# Mutating a nanobody against a Cupriavidus helix-turn-helix protein

The target is a protein from Cupriavidus sp. amp6 that contains a helix-turn-helix domain, and the sequence here may be just one domain of it. The binding site is mostly helical, with some loop residues, and mixes hydrophobic, polar and charged side chains.

Target: MKCTIELNDVEKRTLQELALGHPYEDFRARGQGMVLLDAGQRVHEIATQLDVSKKTVYNWMNAWREKGLCGLLNGHKGGRPRSLSEDM

Starting nanobody (VHH): QVQLVESGGGLVQAGGSLRLSCAASGRTSGILPTGWFRQAPGKERDIVAAIFLLAGVTYYADSVKGRFTISRDNAKNTVYLQMNSLKPEDTAVYYCNAQYRRGGQFSLKESWGQGTQVTVSS

Computed backbone of the complex, before any changes:
């Protein structure tokens, strides 16, 4: 049995942009997880690839189902933000 | 520990084409998204195109859809950006980016290339 996420085109674009461009690494990881879920990857494969627990991936799925992007961006765990305006 | 080297930039007339290369070296296992950003003078660095290597999913900014194509050569650890139908507004420094996991909490790492200039004259 697999737990799946299906994204419409707008949601897919938004999560791809989160995965690629958000300043905080934990939000980028969440975006990457959602992109992989939409692409049909299984939860355990995603957990292994992103080096997180399966529970973490399920929490991302539930946060998205409950509140969409706002749910996914809750609970920032810290970390150093990247700066895109001055990266060189 | 991943080094990225861009090449292929230059001066080209509007309507022309360029192919950018991004060669990865070092510990390249575990790279997930790889892509291109660009930065015009006075602007922030914006995403142009990316490929999510595990699933092969591609992303393109609206301004480049249909004109740019991202692809990869796994044997050479290289990602390409084929840029066709270039416009003056494509003028920017283009940076390659790769994100990858290395163990531990907050372990998502990224590497940037040094950038390659693309100048499109009208």
């Amino acid at each position: 049995m697999k737990c799946t996420i299906e994204l419409n085109d707008v949601e897919k674009r938004t999560l791809q942009e989160l995965a690629l461009g958000h300043p905080y690494e934990d939000f980028r990881a969440r975006g990457q997880g959602m992109v992989l879920l939409d692409a049909g990857q299984r939860v355990h494969e995603i957990a292994t690839q992103l080096d997180v627990s399966k529970k973490t991936v399920y929490n991302w799925m539930n946060a998205w189902r409950e509140k969409g992007l706002c749910g996914l961006l809750n609970g920032h765990k810290g970390g150093r933000p990247r700066s895109l305006s001055e990266d060189m | 520990q991943v080094q990225l080297v861009e090449s292929g930039g230059g001066l080209v007339q509007a309507g022309g084409s360029l192919r950018l290369s991004c060669a990865a070296s070092g510990r390249t296992s575990g790279i997930l998204p790889t892509g291109w950003f660009r930065q015009a003078p006075g602007k922030e660095r914006d995403i142009v195109a990316a490929i999510f290597l595990l699933a092969g999913v591609t992303y393109y900014a609206d301004s480049v859809k249909g004109r740019f194509t991202i692809s990869r050569d796994n044997a050479k650890n290289t990602v390409y950006l084929q840029m066709n139908s270039l416009k003056p507004e494509d003028t920017a420094v283009y940076y390659c980016n790769a994100q990858y996991r290395r163990g531990g909490q907050f372990s998502l790492k990224e590497s940037w290339g040094q950038g390659t200039q693309v100048t499109v004259s009208s």

All structures are computed, and every verdict on binding rests on a predicted interface rather than a measurement. Residues are numbered sequentially along each chain, not by an antibody scheme. Each round mutates the incumbent, the best binder so far, and compares the result with it.

1. Q: Binder L54, in CDR2, rests against target L36, Q41 and Q49, while G103, in CDR3, grazes target D51. What effect do L54Q and G103P have on binding? A: Favourable: predicted binding improves, and this becomes the incumbent. Q54 still meets target Q49, and its backbone hydrogen-bonds to target Q41. P103 only grazes, but binder G104 gains a backbone hydrogen bond to target D51. Glutamine may suit this polar edge and proline may stiffen the loop, though their contributions cannot be separated.

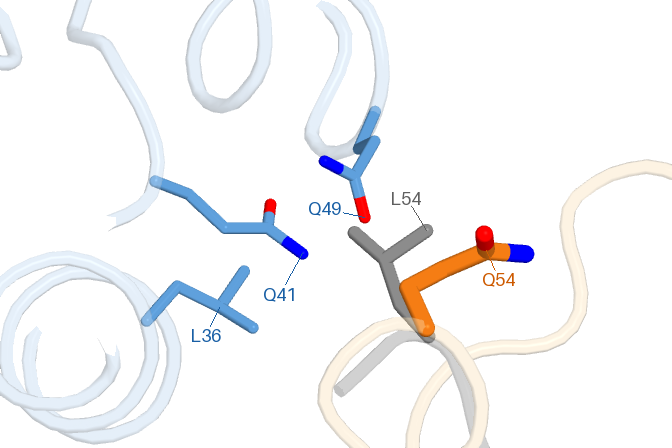
L54Q beside target L36, Q41 and Q49, with the old side chain gray, the new one orange and target residues blue. In every panel, a dashed line is a polar contact in that particular model; the text follows the consensus of the predictions, so the two can differ.

2. Q: In CDR3, F106 brushes target E25, and L108 lies against target E25, R28 and A29, its backbone hydrogen-bonded to E25. What happens to affinity with F106P and L108V? A: Predicted affinity falls sharply. P106 makes no lasting contact, V108 hardly reaches target E25, and binder Q54 loses its hydrogen bond. In this version of the loop, the smaller residues seem unable to settle against the helix.

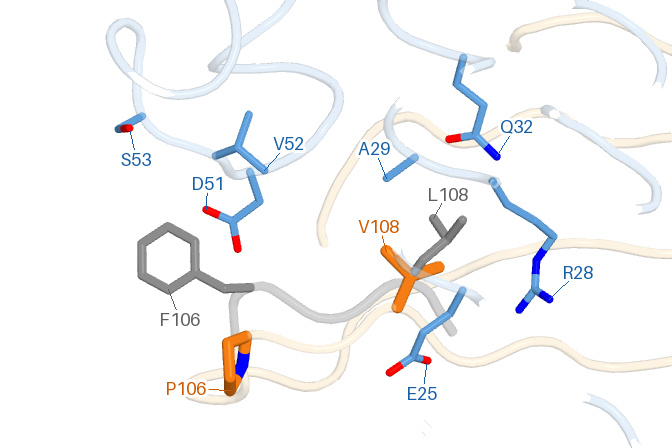
L108V and F106P near target E25, R28, A29 and D51.

3. Q: P33, in CDR1, sits against target L20 and Q32, and L108 against target E25, R28 and A29. Would ordering P33A with L108V give me a better binder? A: No, a worse one is predicted. V108 touches target A29 and hydrogen-bonds through its backbone to target R28, but A33 only skims its partners. Binder Q99 loses hydrogen bonds to target A19 and Q32, so looser packing may unsettle the nearby polar contacts.

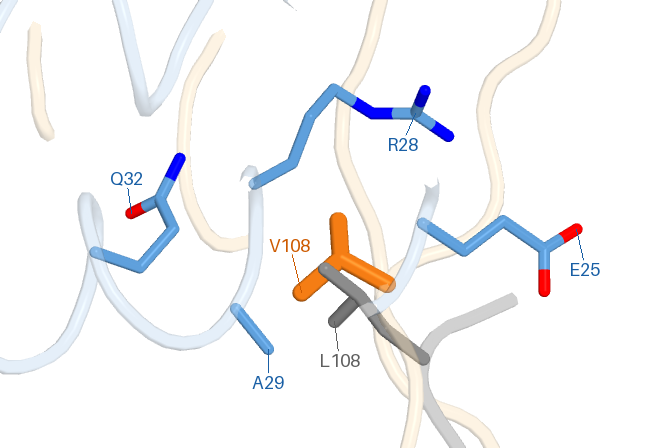
L108V with target E25, R28, A29 and Q32.

4. Q: P33 contacts target L20 and Q32, while A55, in CDR2, lightly touches target L36, A39 and Q41. Do P33A and A55S undermine what the incumbent does well? A: Yes, severely in the prediction, which yields no reliable arrangement of the complex. Losing the proline ring while adding a hydroxyl beside a partly hydrophobic surface may be too costly, but there are no contacts to confirm this.

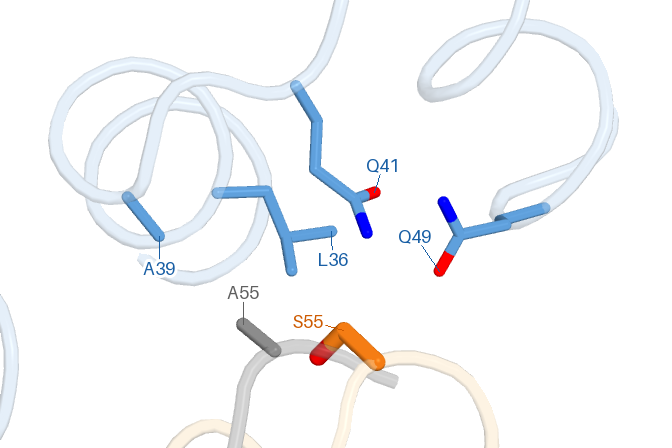
A55S near target L36, A39, Q41 and Q49.

5. Q: Q99, in CDR3, hydrogen-bonds to target R28, Q32 and the A19 backbone, and P33 meets target L20 and Q32. How do P33V and Q99D affect binding? A: Unfavourably: predicted binding suffers. D99 forms a salt bridge with target R28 and still bonds to target Q32, but V33 makes only glancing contact. The binder shifts, taking its F52 off target Q16, A19 and L20. The new charge pair apparently cannot repay that lost packing.

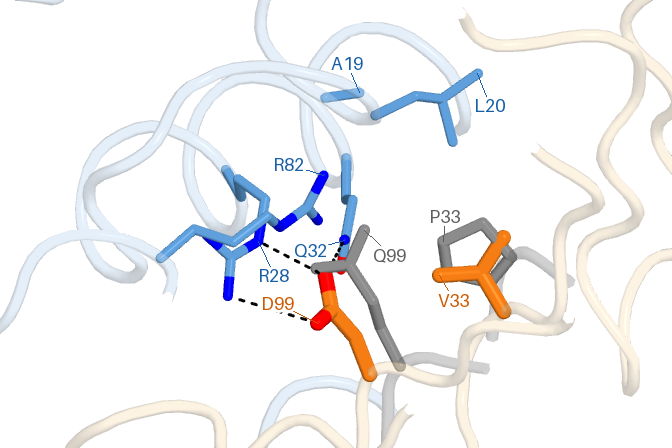
Q99D and P33V among target A19, L20, R28 and Q32.

6. Q: In CDR2, F52 nestles among target Q16, A19, L20 and V35. Y59 lies along target R13, Q16, E17 and L20, hydrogen-bonding to E17. What happens to affinity with F52Y and Y59G? A: Computed affinity drops steeply, and the binder finds no dependable placement. Tyrosine brings a hydroxyl into a largely hydrophobic spot, and glycine removes a broad aromatic contact. Either could be responsible.

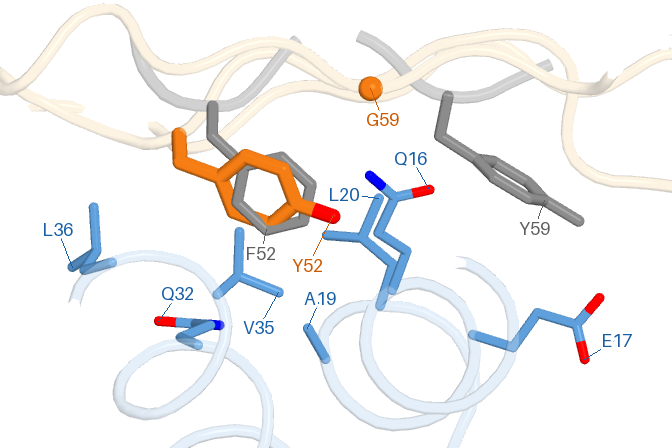
F52Y and Y59G facing target Q16, E17, A19, L20 and V35.

7. Q: L32, in CDR1, leans on target L50, and A50, in CDR2, on target L20. Would ordering L32M with A50L give me a better binder? A: No, the prediction is far worse, with no trustworthy binding mode. Leucine may crowd target L20 where alanine fits, although the more flexible methionine could also contribute.

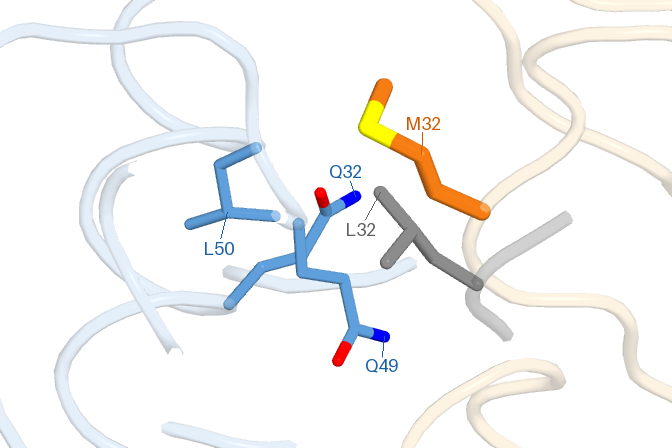
L32M beside target Q32, Q49 and L50.

8. Q: L108 contacts target E25, R28 and A29, and E110, also in CDR3, forms a salt bridge with target R82. Do L108R and E110I undermine the incumbent's strengths? A: Yes, predicted binding is much weaker. R108 hydrogen-bonds to target E25, R28 and L50, and I110 touches target R28, but the salt bridge is gone. The binder moves, pulling its P33 and Q54 from their partners. Adding positive charge and removing negative charge probably suits this arginine-rich region poorly.

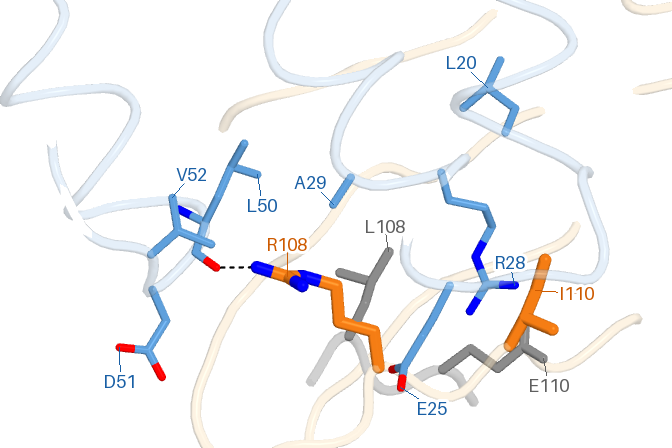
L108R and E110I near target E25, R28, A29 and L50.

9. Q: F52 contacts target Q16, A19, L20 and V35, while Q54 meets target Q41 and Q49. What effect do F52E and Q54N have on binding? A: Strongly unfavourable in the prediction, leaving no credible docked structure. Burying a carboxylate among hydrophobic side chains is a likely cost, and the shorter asparagine may also reach target Q49 less well.

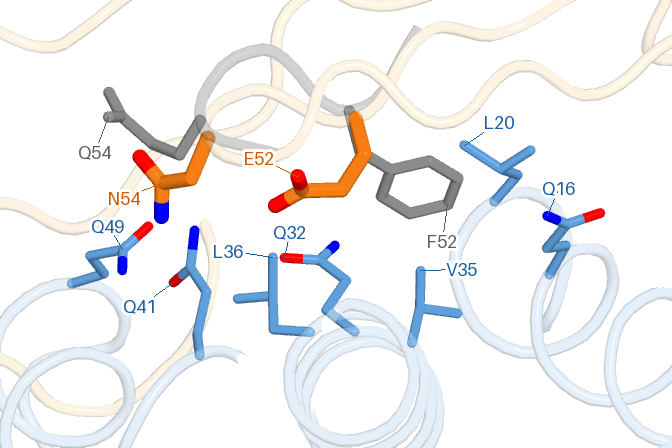
F52E and Q54N, overlaid on the incumbent's pose, with target L20, V35, Q41 and Q49.

10. Q: Y59 spans target R13, Q16, E17 and L20, and L108 covers target E25, R28 and A29. What happens to affinity with Y59T and L108F? A: Predicted affinity falls a long way, and the binder's position becomes uncertain. Threonine is probably too short to replace tyrosine along the helix, while phenylalanine's share of the loss is unknown.

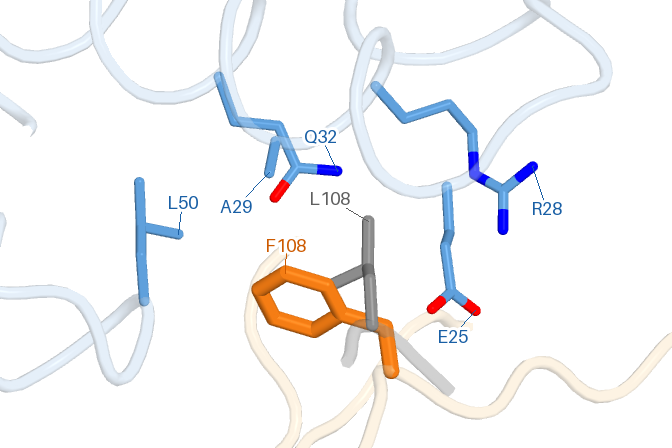
L108F near target E25, R28, A29, Q32 and L50.

11. Q: P33 fits against target L20 and Q32, and L108 against target E25, R28 and A29. Would ordering P33Y with L108K give me a better binder? A: No, a much poorer one is expected, and no convincing complex emerges. Tyrosine may overfill the proline's space, and lysine puts a positive charge near target R28.

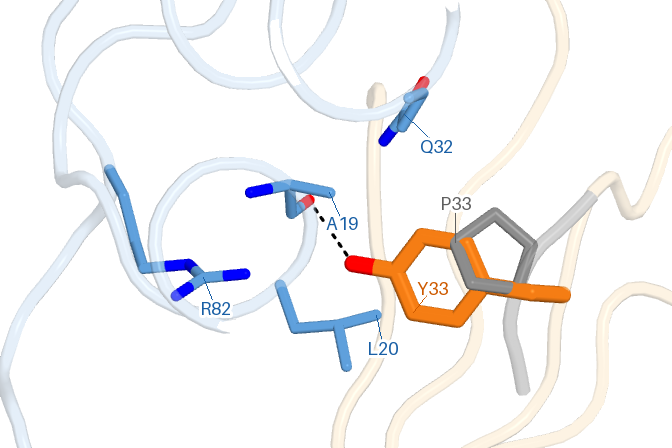
P33Y beside target A19, L20, Q32 and R82.

12. Q: Y59 hydrogen-bonds to target E17 and lies along its helix, while E110 pairs with target R82. Do Y59P and E110P undermine what the incumbent does well? A: Yes, heavily: the prediction cannot place the binder with confidence. Proline supplies neither the aromatic surface nor the charge, and it may distort the backbone at either position.

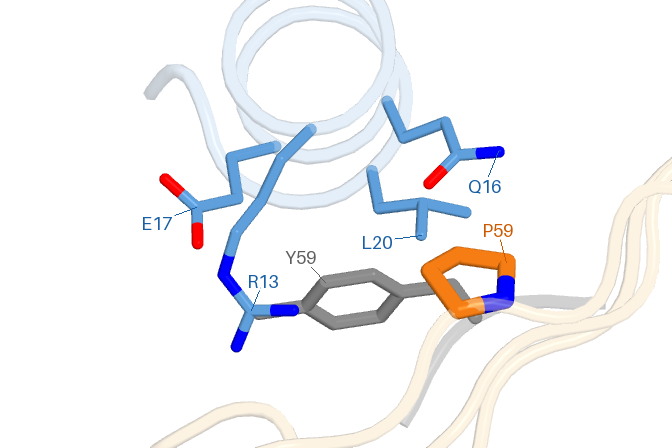
Y59P, superimposed on the incumbent's pose, with target R13, Q16, E17 and L20.

13. Q: P33 and F52 both press on target L20, with P33 also meeting target Q32 and F52 meeting target Q16, A19 and V35. How do P33S and F52L affect binding? A: Very unfavourably: predicted binding collapses, without a well-defined pose. Leucine is still hydrophobic, but together these smaller residues probably cover target L20 poorly.

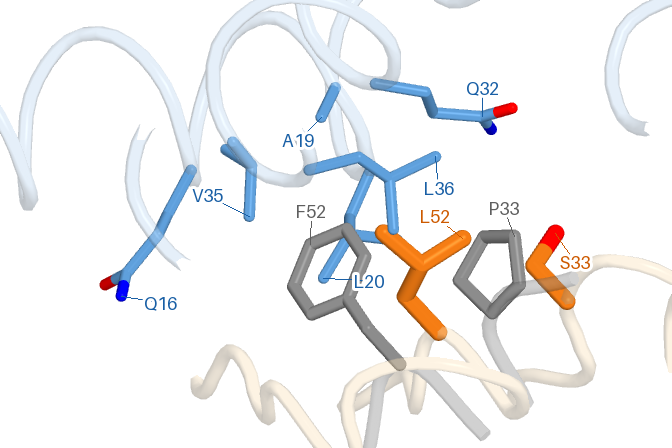
F52L and P33S around target A19, L20, Q32 and V35.

14. Q: In CDR3, R101 touches target L50 and D51 and hydrogen-bonds to the L50 backbone, while K109 has no persistent partner. What happens to affinity with R101P and K109R? A: Predicted affinity rises, giving a new incumbent. P101 keeps the packing without the hydrogen bond, R109 has no stable partner either, and binder L108 leaves target E25. The contacts do not explain the gain, though proline may favour a useful loop shape.

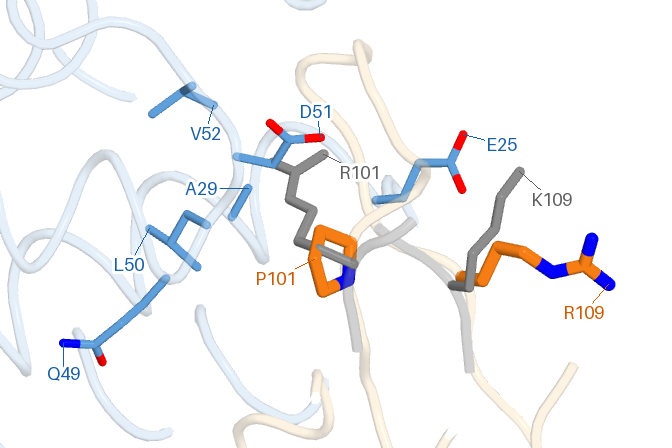
R101P and K109R with target E25, L50, D51 and V52.

15. Q: Q54 meets target Q41 and Q49. Y59 now hydrogen-bonds to target R13 and E17 and also touches target Q16 and L20. Would ordering Q54Y with Y59L give me a better binder? A: No, a far weaker one is predicted, with its orientation unresolved. Leucine cannot make tyrosine's side-chain hydrogen bonds, and a ring at position 54 may be too bulky.

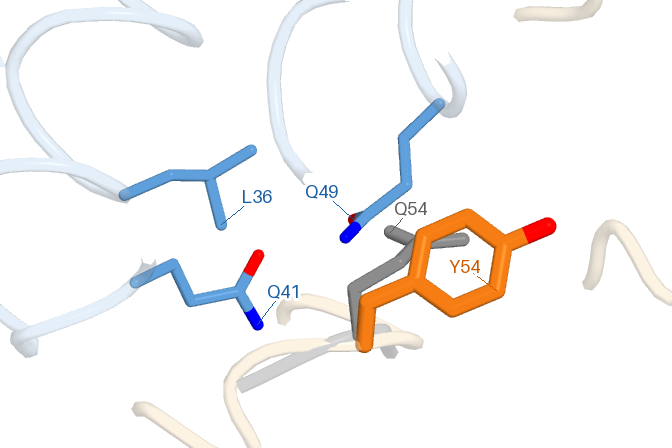
Q54Y, placed on the incumbent's pose, beside target L36, Q41 and Q49.

16. Q: F106 now rests on target V52 and G78, and L108 on target R28 and A29. Do F106S and L108F undermine the incumbent's strengths? A: Yes, predicted binding declines. S106 only skims the target, yet F108 makes backbone hydrogen bonds to target E25 and R28 and touches target A29, Q32 and L50. These added contacts do not account for the loss. Serine may leave the loop too mobile, or the ring may fit awkwardly.

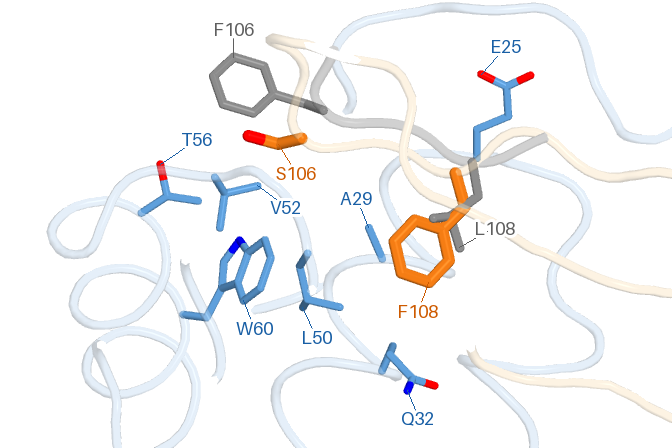
L108F and F106S near target E25, A29, Q32, L50 and V52.

17. Q: F106 contacts target V52 and G78, and L108 contacts target R28 and A29. What effect do F106P and L108V have on binding to the target with this incumbent? A: Favourable: predicted binding improves, and both mutations are kept. P106 makes only light contact. V108 pairs backbone to backbone with target E25, hydrogen-bonds to target R28, and sits against target R28, A29 and Q32. The same pair does far worse in round 2, so its benefit depends on R101P, K109R or both, perhaps through the shape of CDR3.

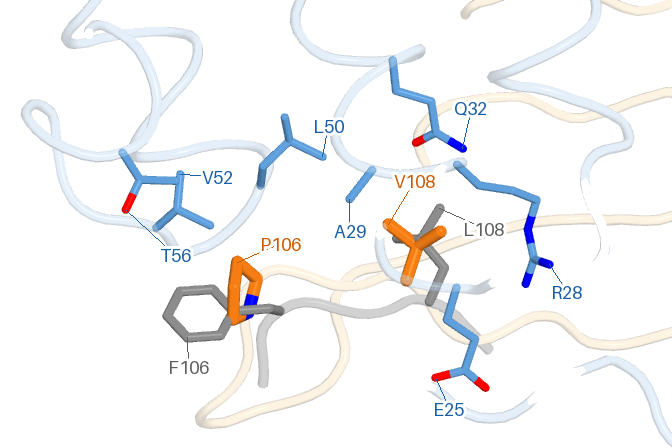
L108V and F106P with target E25, R28, A29, Q32 and V52.

The best design overall comes from round 17 and carries L54Q, R101P, G103P, F106P, L108V and K109R. Its predicted binding is far better than the starting nanobody's, and its interface is modelled with confidence.

Final nanobody: QVQLVESGGGLVQAGGSLRLSCAASGRTSGILPTGWFRQAPGKERDIVAAIFLQAGVTYYADSVKGRFTISRDNAKNTVYLQMNSLKPEDTAVYYCNAQYPRPGQPSVRESWGQGTQVTVSS

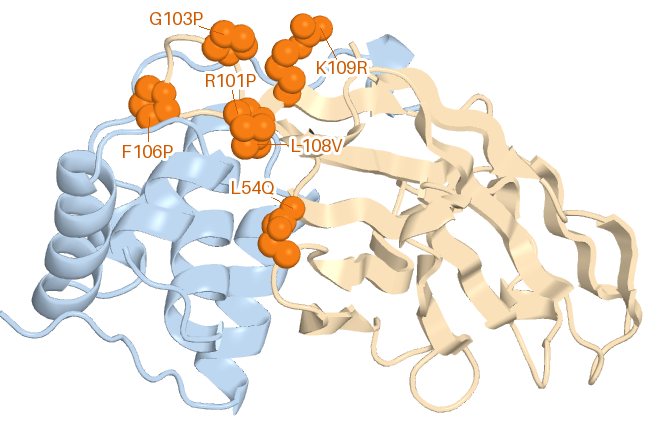
The whole final complex, with the target pale blue, the binder pale orange and side chains that differ from the start as orange spheres.

The predictions favour a close hydrophobic fit around target L20, provided by binder P33, I47, A50, F52 and Y59. They point to proline at 33, a small residue at 50, phenylalanine at 52, and tyrosine at 59, where it also hydrogen-bonds to target E17. Every variant that alters position 33, 50, 52 or 59 fares worse, although each carries a second mutation.

Around that core, the favoured design has polar partners for polar target residues. Binder Q54 meets target Q41 and Q49, and binder Q99 bonds to target R28 and Q32. Acidic binder residues face the arginines, D62 pairing with target R13 and E110 with target R28 and R82, while binder R102 pairs with target E25.

In CDR3, the predictions favour prolines at 101, 103 and 106 with a compact valine at 108, whose backbone bonds to the target helix. The choices at 106 and 108 pay off only once P101 and R109 are present. The changes to avoid, on this computed evidence, are shrinking, crowding or charging the core around target L20, putting a positive charge at binder 108, and giving up the acid at binder 110.